# Side-chain substitutions in a minibinder against a bacterial aminotransferase

The site on this bacterial DegT/DnrJ/EryC1/StrS family aminotransferase mixes aromatic rings with small polar groups and charged side chains. A binder must cover the nonpolar surface while compensating the polar groups it shields from water.

Target sequence: MNVPLSSQWIDASDEQAILEVLRSDHLSLGPRLPEFEEGLAHVAEVAHGVAVNSGTSALHLIVRSLGLKEGDEVVTTPFSFIASSNCLLFERVKPVFVDIRPDTYNIDPTRIAAAITKRTKAVLAVDAFGQPAELDAIESIARQHNLQLIEDSCESLGSEWKGRRCGGWGAAGAFAFYPNKQITTGEGGCVVTQSDDIAALCRSMRNQGRGETGEWLEHERLGYNYRISDISCALGTSQLRRLDNIIELRGEAAGRYNALLKDAPEVITQTILPDVTRMSWFVYVIRLADQFTRADRDWLIGWLADHGIQSRPYFTPIHLQPFYVRKFGYKPGDFPITEHVSARTIALPFFTMIRPEQQQEVVASLKDGLATRAREVAP

Starting sequence of the 64-residue minibinder: MDLFEDDEEFAEDLIELLREEVREAIELGDDFALAEAINMLEEQGDALARYLRDRDRRRRRRRS

A model of the two together, with the target as the first chain:
Amino acid sequence: MNVPLSSQWIDASDEQAILEVLRSDHLSLGPRLPEFEEGLAHVAEVAHGVAVNSGTSALHLIVRSLGLKEGDEVVTTPFSFIASSNCLLFERVKPVFVDIRPDTYNIDPTRIAAAITKRTKAVLAVDAFGQPAELDAIESIARQHNLQLIEDSCESLGSEWKGRRCGGWGAAGAFAFYPNKQITTGEGGCVVTQSDDIAALCRSMRNQGRGETGEWLEHERLGYNYRISDISCALGTSQLRRLDNIIELRGEAAGRYNALLKDAPEVITQTILPDVTRMSWFVYVIRLADQFTRADRDWLIGWLADHGIQSRPYFTPIHLQPFYVRKFGYKPGDFPITEHVSARTIALPFFTMIRPEQQQEVVASLKDGLATRAREVAP
Amino acid sequence: MDLFEDDEEFAEDLIELLREEVREAIELGDDFALAEAINMLEEQGDALARYLRDRDRRRRRRRS
């Protein structure tokens, strides 16, 4: 049996939405763009959505729209997809890392204040794997120190922390719509914000710096080609109509893994905090127990692949990437919780339409692999 | 201290960072990371070219 890591869910309503755009007069910057943006703003409970070609592009535009620049510092997690940190480098902003909680894998808010300097201008909070960061605590710390809060919600569309939607905290948030996300546009992202000014800047910058009038070849500021097509926006709007069902089905799939893994002491499942009032599962990540090494984790990924099961080691610590070591002087031991967690995590196959028998096969192979590995390395 | 002393050195370092990400994504079979790195490599290359042309214009104005 071949079980992929992810698989998008496309239905007839998605196909029809795309066909309607293909038969229309507008394939770019047409009526589907604002329709999708309004839907995303509604999900985040803010005034504006600015749809773009990727989550990384959305993060980059937020950084520029806030005026962050060389000499500024932003506090963030080293445990994330690297784009959450790289978006700062595109504007020569220094990422300052703060270690994570070992149970949720999100930034530990109790460690943020100690990382703040005179140069700190913002905190960038990542909602890892779909679980909201402790956004109220982070927002309070940012306010106390006159910092902006950026929410990287690329993995958390539709999640809620204490009854408030992800993406809507702080100055601006980012969503992403790659095929492995809760919804997809093929490739896509969105800035969500309550600020008229941030929205206007992001709209101009995504379209090569053109002014709000939208005139061809008029450029008021440096911009990028971060546009998203009406075709992609039509797909996104159709997908977004099913978001509540998608979140429910993903919650059921996560629950099945929790039940299947309940009797496996070698495996630690992600803790979901009680203040998470809605969990929009992006991926399902397990952690091997403390006695296992990185070599054990890597061996097990190879074992699963040999048995037709795709898995991934989410995430390699950002602070130990060669560029970050060379330019910022980070080294092993700087973030020991991140380093311990990242050596032991495995993302299992997880997608909206995953079947229970696929999950049973994944867990059966995982348990067989763990038993086999234990016999091979036993003293 | 300013770790990016030269705009050209910064651009070269950033391009190399993105190339490292491409190599790692290929090795891991990570199509998402690969798509992200390639897209950013193209956009940052275009942005750098525009920046350097503007810098050269500013330098010529100051000399005249």
């Amino acid at each position: 049996m071949n079980v992929p890591l992810s698989s998008q869910w496309i239905d007839a309503s998605d196909e029809q939405a795309i066909l309607e755009v293909l038969r229309s007069d507008h394939l770019s910057l047409g009526p589907r763009l604002p329709e999708f943006e309004e839907g995303l703003a509604h999900v985040a409970e803010v005034a504006h959505g600015v749809a773009v070609n990727s989550g990384t592009s959305a993060l980059h535009l937020i950084v520029r729209s806030l005026g962050l620049k060389e000499g500024d510092e932003v506090v963030t997690t080293p445990f994330s997809f690297i784009a959450s940190s790289n978006c700062l480098l595109f504007e020569r902003v220094k990422p300052v890392f703060v270690d994570i909680r070992p149970d949720t894998y999100n930034i530990d808010p109790t460690r943020i204040a100690a990382a703040i300097t005179k140069r700190t201008k913002a905190v960038l909070a990542v909602d890892a794997f779909g679980q909201p960061a402790e956004l109220d605590a982070i927002e309070s710390i940012a306010r106390q120190h006159n910092l902006q809060l950026i929410e990287d919600s690329c993995e958390s569309l539709g999640s809620e922390w204490k009854g408030r939607r992800c993406g809507g905290w702080g100055a601006a948030g980012a969503f992403a719509f790659y095929p492995n996300k809760q919804i997809t546009t093929g490739e896509g992202g969105c800035v969500v914000t309550q600020s008229d000014d941030i929205a206007a800047l992001c709209r101009s910058m995504r379209n090569q710096g053109r002014g709000e009038t939208g005139e061809w070849l008029e450029h008021e500021r440096l911009g990028y080609n971060y546009r998203i097509s009406d075709i992609s926006c039509a797909l996104g709007t159709s997908q977004l109509r099913r978001l509540d069902n998608i979140i429910e089905l993903r919650g059921e799939a996560a629950g099945r893994y929790n039940a299947l893994l309940k009797d496996a002491p070698e495996v630690i499942t992600q803790t979901i905090l009680p203040d998470v009032t809605r969990m929009s599962w992006f991926v399902y990540v397990i952690r091997l127990a403390d006695q296992f090494t990185r070599a054990d984790r890597d061996w097990l990924i190879g074992w699963l692949a040999d048995h037709g099961i795709q898995s991934r080691p989410y995430f390699t610590p950002i602070h130990l990437q060669p560029f970050y070591v060379r330019k910022f002087g980070y080294k092993p031991g700087d973030f020991p919780i991140t380093e311990h967690v990242s050596a032991r995590t495995i993302a299992l196959p997880f997608f909206t339409m995953i079947r229970p028998e696929q999950q049973q096969e994944v867990v059966a192979s995982l348990k067989d692999g763990l038993a086999t590995r234990a016999r091979e390395v036993a003293p | 201290m300013d770790l990016f002393e030269d705009d050209e050195e910064f651009a070269e370092d950033l391009i190399e960072l993105l190339r490292e990400e491409v190599r790692e994504a290929i090795e891991l079979g990570d199509d998402f990371a690969l798509a992200e790195a390639i897209n950013m490599l193209e956009e940052q290359g275009d942005a750098l070219a525009r920046y350097l042309r503007d810098r050269d214009r500013r330098r010529r104005r100051r000399r005249s």

All structures and effects on binding reported here are computed rather than measured. Each mutant is made from and compared with the reference, the best design up to that point.

## 1. L28F

In this model, L28F appears to leave the binder worse at binding the target. Leu28, in binder helix 1, only grazes target Arg312. The larger, rigid ring may be hard to accommodate, but the mutant cannot be placed reliably, so the cause is uncertain. The starting design remains the reference.

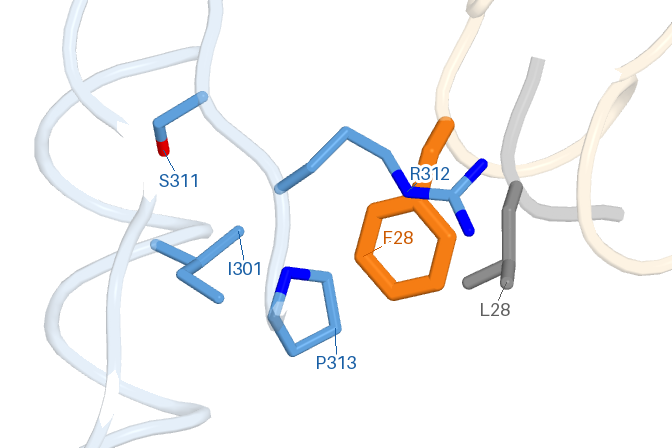
L28F beside target Ile301, Ser311, Arg312 and Pro313, with the old side chain gray, the new one orange and target residues blue. Throughout, dashed lines are the polar contacts of just the one model drawn; the text counts only contacts that most of the models share.

## 2. D54E

For D54E, the prediction is essentially unchanged binding. Neither acid makes a lasting target contact from this helix 2 position, and the charge is conserved. Binder Glu24 gains a hydrogen bond to target Thr316 without evident benefit, and the substitution is not kept.

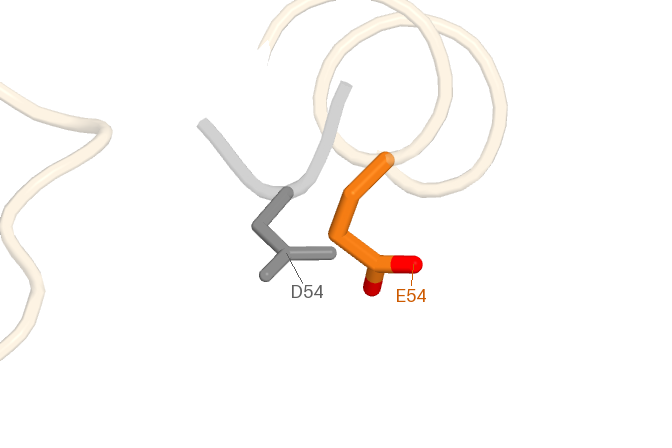
D54E, with no target residue near enough to draw.

## 3. E36W

E36W is predicted to reduce affinity in the complex. Binder Glu36, in helix 2, hydrogen-bonds to target Thr56 and lies against Phe81. Tryptophan removes the carboxylate acceptor and adds considerable bulk. Either could matter, although the mutant's binding geometry is too uncertain to tell. Glu36 stays.

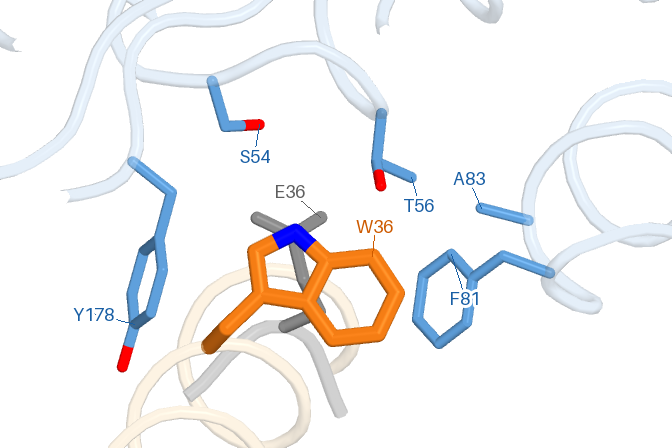
E36W overlaid on the earlier design's pose, with target Ser54, Thr56, Phe81 and Tyr178.

## 4. F32G

The modelled interaction benefits greatly from F32G. Binder Phe32, in helix 2, rests against target Phe81 and Tyr178 and makes a backbone hydrogen bond to the latter. Glycine merely brushes target Tyr178, Pro179 and Glu187, and the binder shifts position.

Binder Met1, Leu3 and Glu16 now meet target Tyr224, Phe90 and Phe323, respectively, while binder Glu36, Met40 and Glu43 lose their respective packing against target Phe81, Thr56 and Tyr226. The ring, despite its own contacts, may have prevented a better overall fit. This mutant becomes the reference.

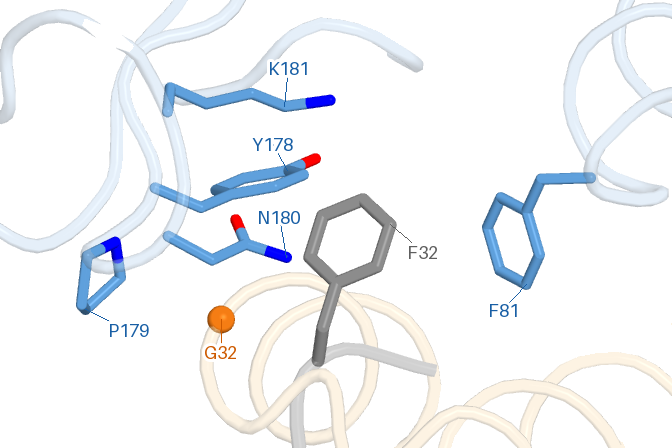
F32G with target Phe81, Tyr178, Pro179, Asn180 and Lys181.

## 5. D2R+E43I

The binder bearing D2R+E43I is predicted to engage the target more tightly than the reference does. Neither replaced acid has a stable target contact in the reference. Arg2, in the binder's N-terminal loop, just reaches target Glu70, whereas Ile43, in helix 2, settles against target Tyr224 and Tyr226.

Binder Leu3 trades target Phe90 for Lys94 and a backbone hydrogen bond to Lys327, and binder Phe4 meets target Arg92. Binder Met1 and Phe10 release target Tyr224 and Leu89, respectively. Isoleucine plausibly suits the tyrosine rings better than a carboxylate, but neither substitution is tested alone. Both are carried forward.

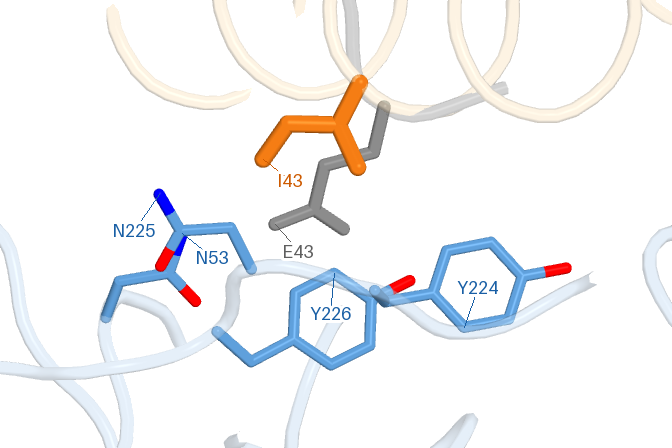
E43I with target Asn53, Tyr224, Asn225 and Tyr226, the old binder overlaid on the new pose.

## 6. M40F

In the model, M40F appears to make binding much worse. Binder Met40, in helix 2, fits against target Thr56, Ser57, Phe90 and Tyr226; phenylalanine here retains only the aromatic partners. Binder Leu17 and Ala47 also lose target Asn86 and Tyr224, respectively, and binder Arg50 loses its hydrogen bond to the target Gly223 backbone. A flexible chain probably follows this surface better than a flat ring. Met40 is retained.

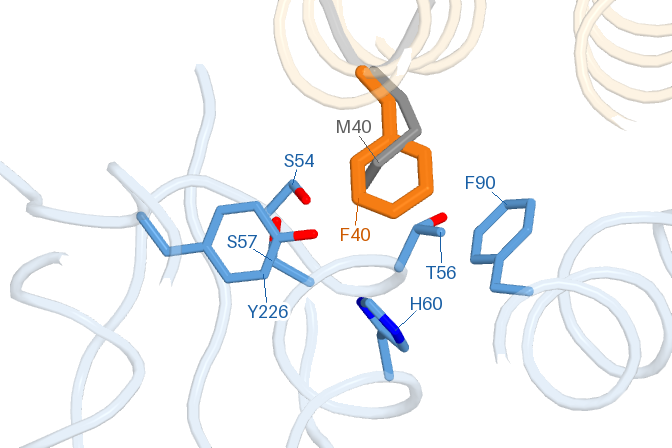
M40F with target Thr56, Ser57, His60, Phe90 and Tyr226.

## 7. L14H

For L14H, predicted binding is weakened relative to the reference. Both side chains contact target Phe90 from helix 1, but polar histidine is probably a poorer partner for this hydrophobic surface. Binder Glu21 and Ala25 also separate from target Phe81, and binder Met40 from target Ser57. The reference stands.

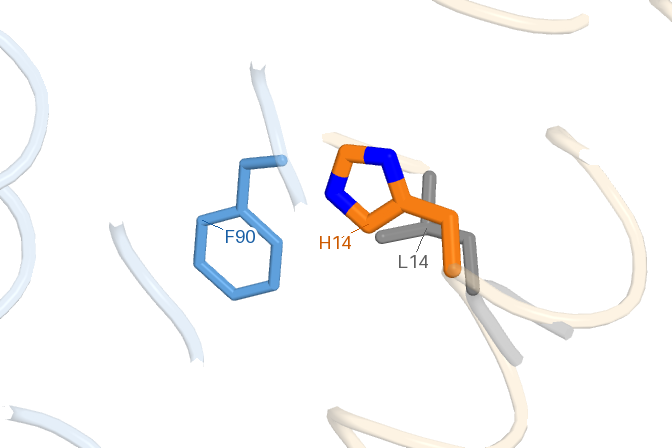
L14H beside target Phe90.

## 8. F4W

F4W is computed to be an affinity-reducing substitution. In the binder's N-terminal loop, either ring lies against target Arg92 and Lys327. Binder Glu27 loses a backbone hydrogen bond to target Arg312, but the local contacts do not explain the decline. Phe4 stays.

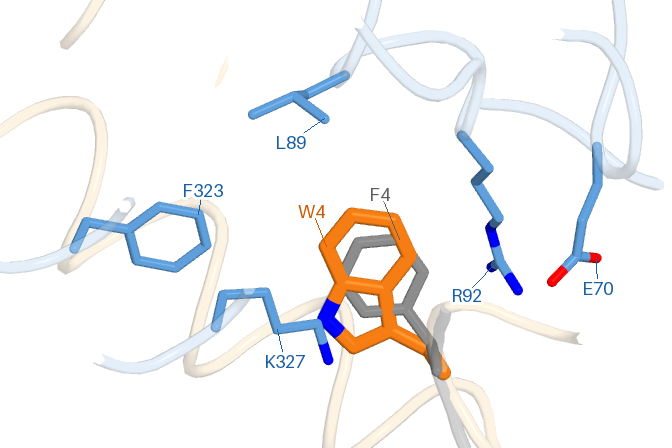
F4W with target Glu70, Leu89, Arg92, Phe323 and Lys327.

## 9. E21Q

The predicted interaction benefits from E21Q. Binder Glu21, in helix 1, contacts target Phe81, Ile82 and Ala83 and hydrogen-bonds to Asn86. Glutamine preserves all of these and adds a hydrogen bond to target Thr56. Its neutral amide can donate as well as accept, and probably costs less to bury than a carboxylate. This mutant becomes the reference.

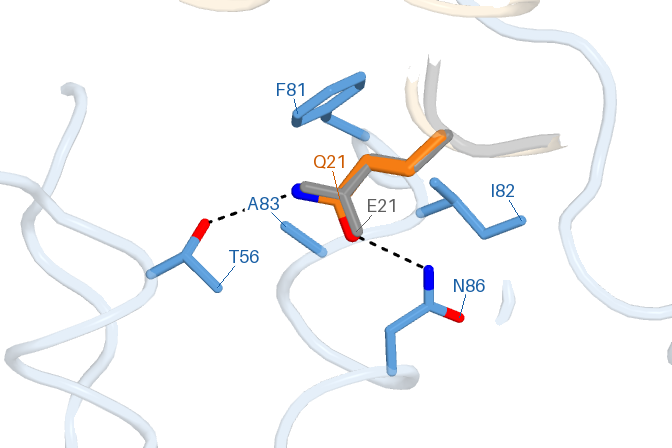
E21Q with target Thr56, Phe81, Ile82, Ala83 and Asn86.

## 10. L14H+A33L

The binder bearing L14H+A33L is expected to hold the target less tightly than the reference does. Binder position 14 still meets target Phe90, and position 33, in helix 2, still meets target Phe81. Surrounding contacts reshuffle: among them, binder Asp30 gains a hydrogen bond to target Tyr314, while binder Glu24 and Met40 lose target Ile82 and Ser57, respectively.

L14H, unfavorable alone in an earlier reference, could account for the decline, leaving the effect of A33L unresolved. Neither is kept.

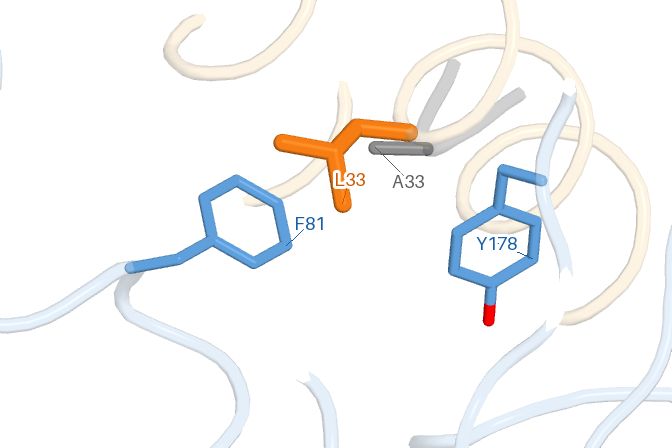
A33L with target Phe81 and Tyr178.

## 11. A37S

In this model, A37S appears to leave the binder far worse at binding. Neither residue steadily contacts the target from this helix 2 position. Nevertheless, binder Leu17 loses target Phe90, binder Gln21 loses its bond to target Thr56, and binder Arg2 approaches the like charge of target Arg92. Serine, more polar and less helix-favoring than alanine, may act indirectly by disturbing the binder's helices. Ala37 is retained.

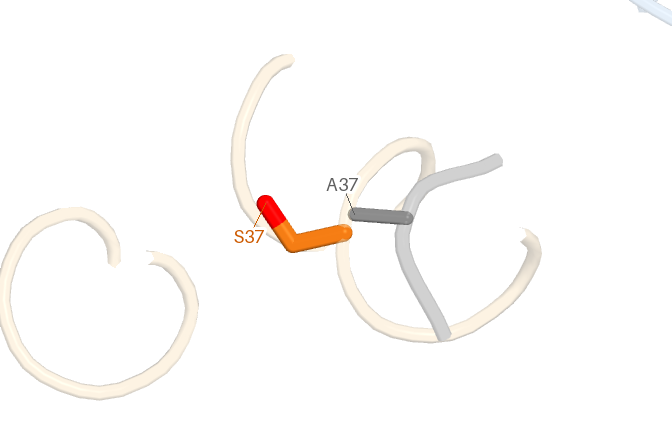
A37S, with no target residue close enough to show.

## 12. M40F

For M40F, now alongside Gln21, the prediction is greatly weakened binding. Binder Phe40 keeps target Thr56, Phe90 and Tyr226 but again loses Ser57. Binder Leu17 leaves target Phe90, and binder Gln21 and Gln44 lose their respective hydrogen bonds to target Thr56 and Tyr226. This suggests a shape mismatch that spreads to neighboring contacts. The reference is unchanged.

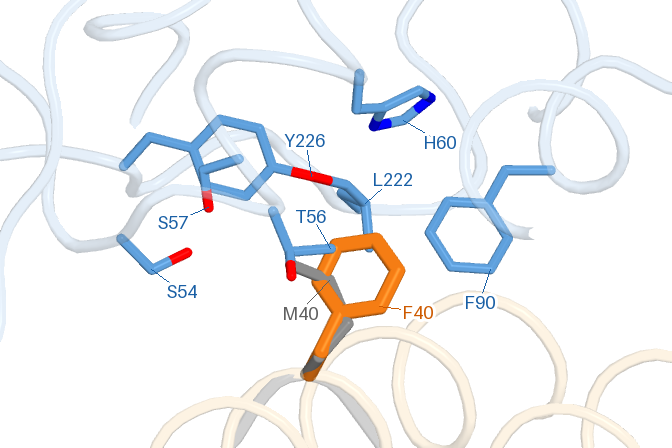
M40F with target Thr56, Ser57, Phe90, Leu222 and Tyr226.

## 13. M40F+D54E

M40F+D54E is predicted to reduce affinity sharply. Binder Phe40 keeps methionine's partners except target Ser57, binder Ile43 loses target Tyr224, and position 54 still has no stable target contact. M40F is the likely cause, since it is damaging alone, whereas D54E is neutral in the starting design. Neither is adopted.

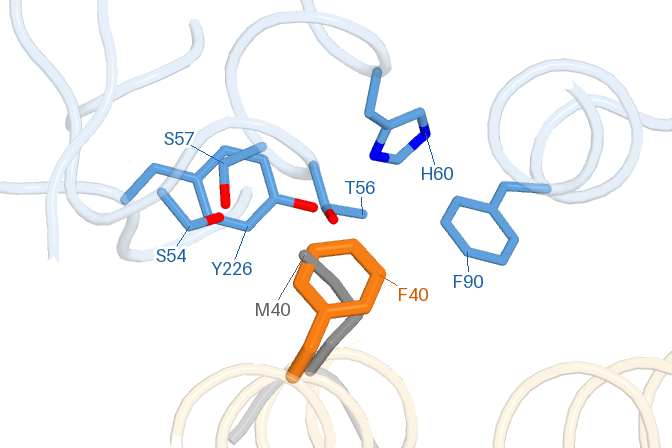
M40F with target Ser54, Thr56, Ser57, Phe90 and Tyr226.

## Final design and target preferences

The best design is mutant 9, carrying D2R+E21Q+F32G+E43I. Its interface is confidently modelled, and its predicted binding is far better than that of the starting design.

Final sequence: MRLFEDDEEFAEDLIELLREQVREAIELGDDGALAEAINMLEIQGDALARYLRDRDRRRRRRRS

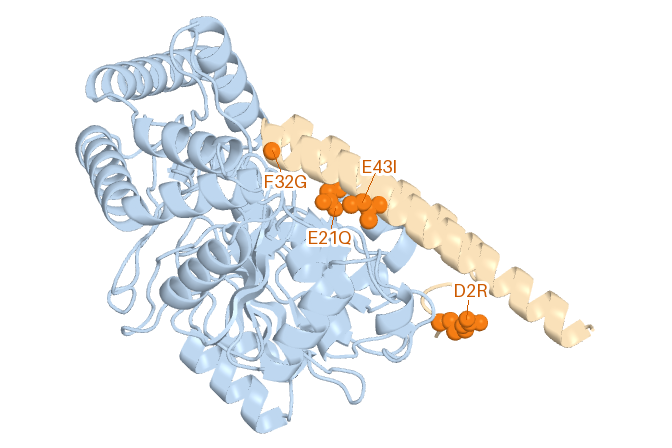
The final complex, with the target pale blue, the binder pale orange and side chains that differ from the start as orange spheres.

The predictions favor nonpolar coverage of the target's aromatic residues. Binder Phe10, Leu14, Leu17 and Leu18 cover target Phe90, while binder Ala25, Leu28 and Ala33 meet target Phe81. The binder's flexible Met40 spans target Thr56, Ser57, Phe90 and Tyr226, and its Ile43, tested only with Arg2, lies against target Tyr224 and Tyr226.

Favored polar contacts come from a neutral amide at binder position 21, bonding to target Thr56 and Asn86, and glutamate at 36, bonding to target Thr56 and Tyr178. Binder Asp7, Glu9, Asp13 and Glu16, though never varied, form salt bridges with the basic group of target Arg92, Arg326 and Lys327.

The predictions also favor glycine over phenylalanine at binder position 32 and alanine over serine at 37. They argue against histidine at 14 and against bulkier aromatic replacements at 4, 28, 36 and especially 40.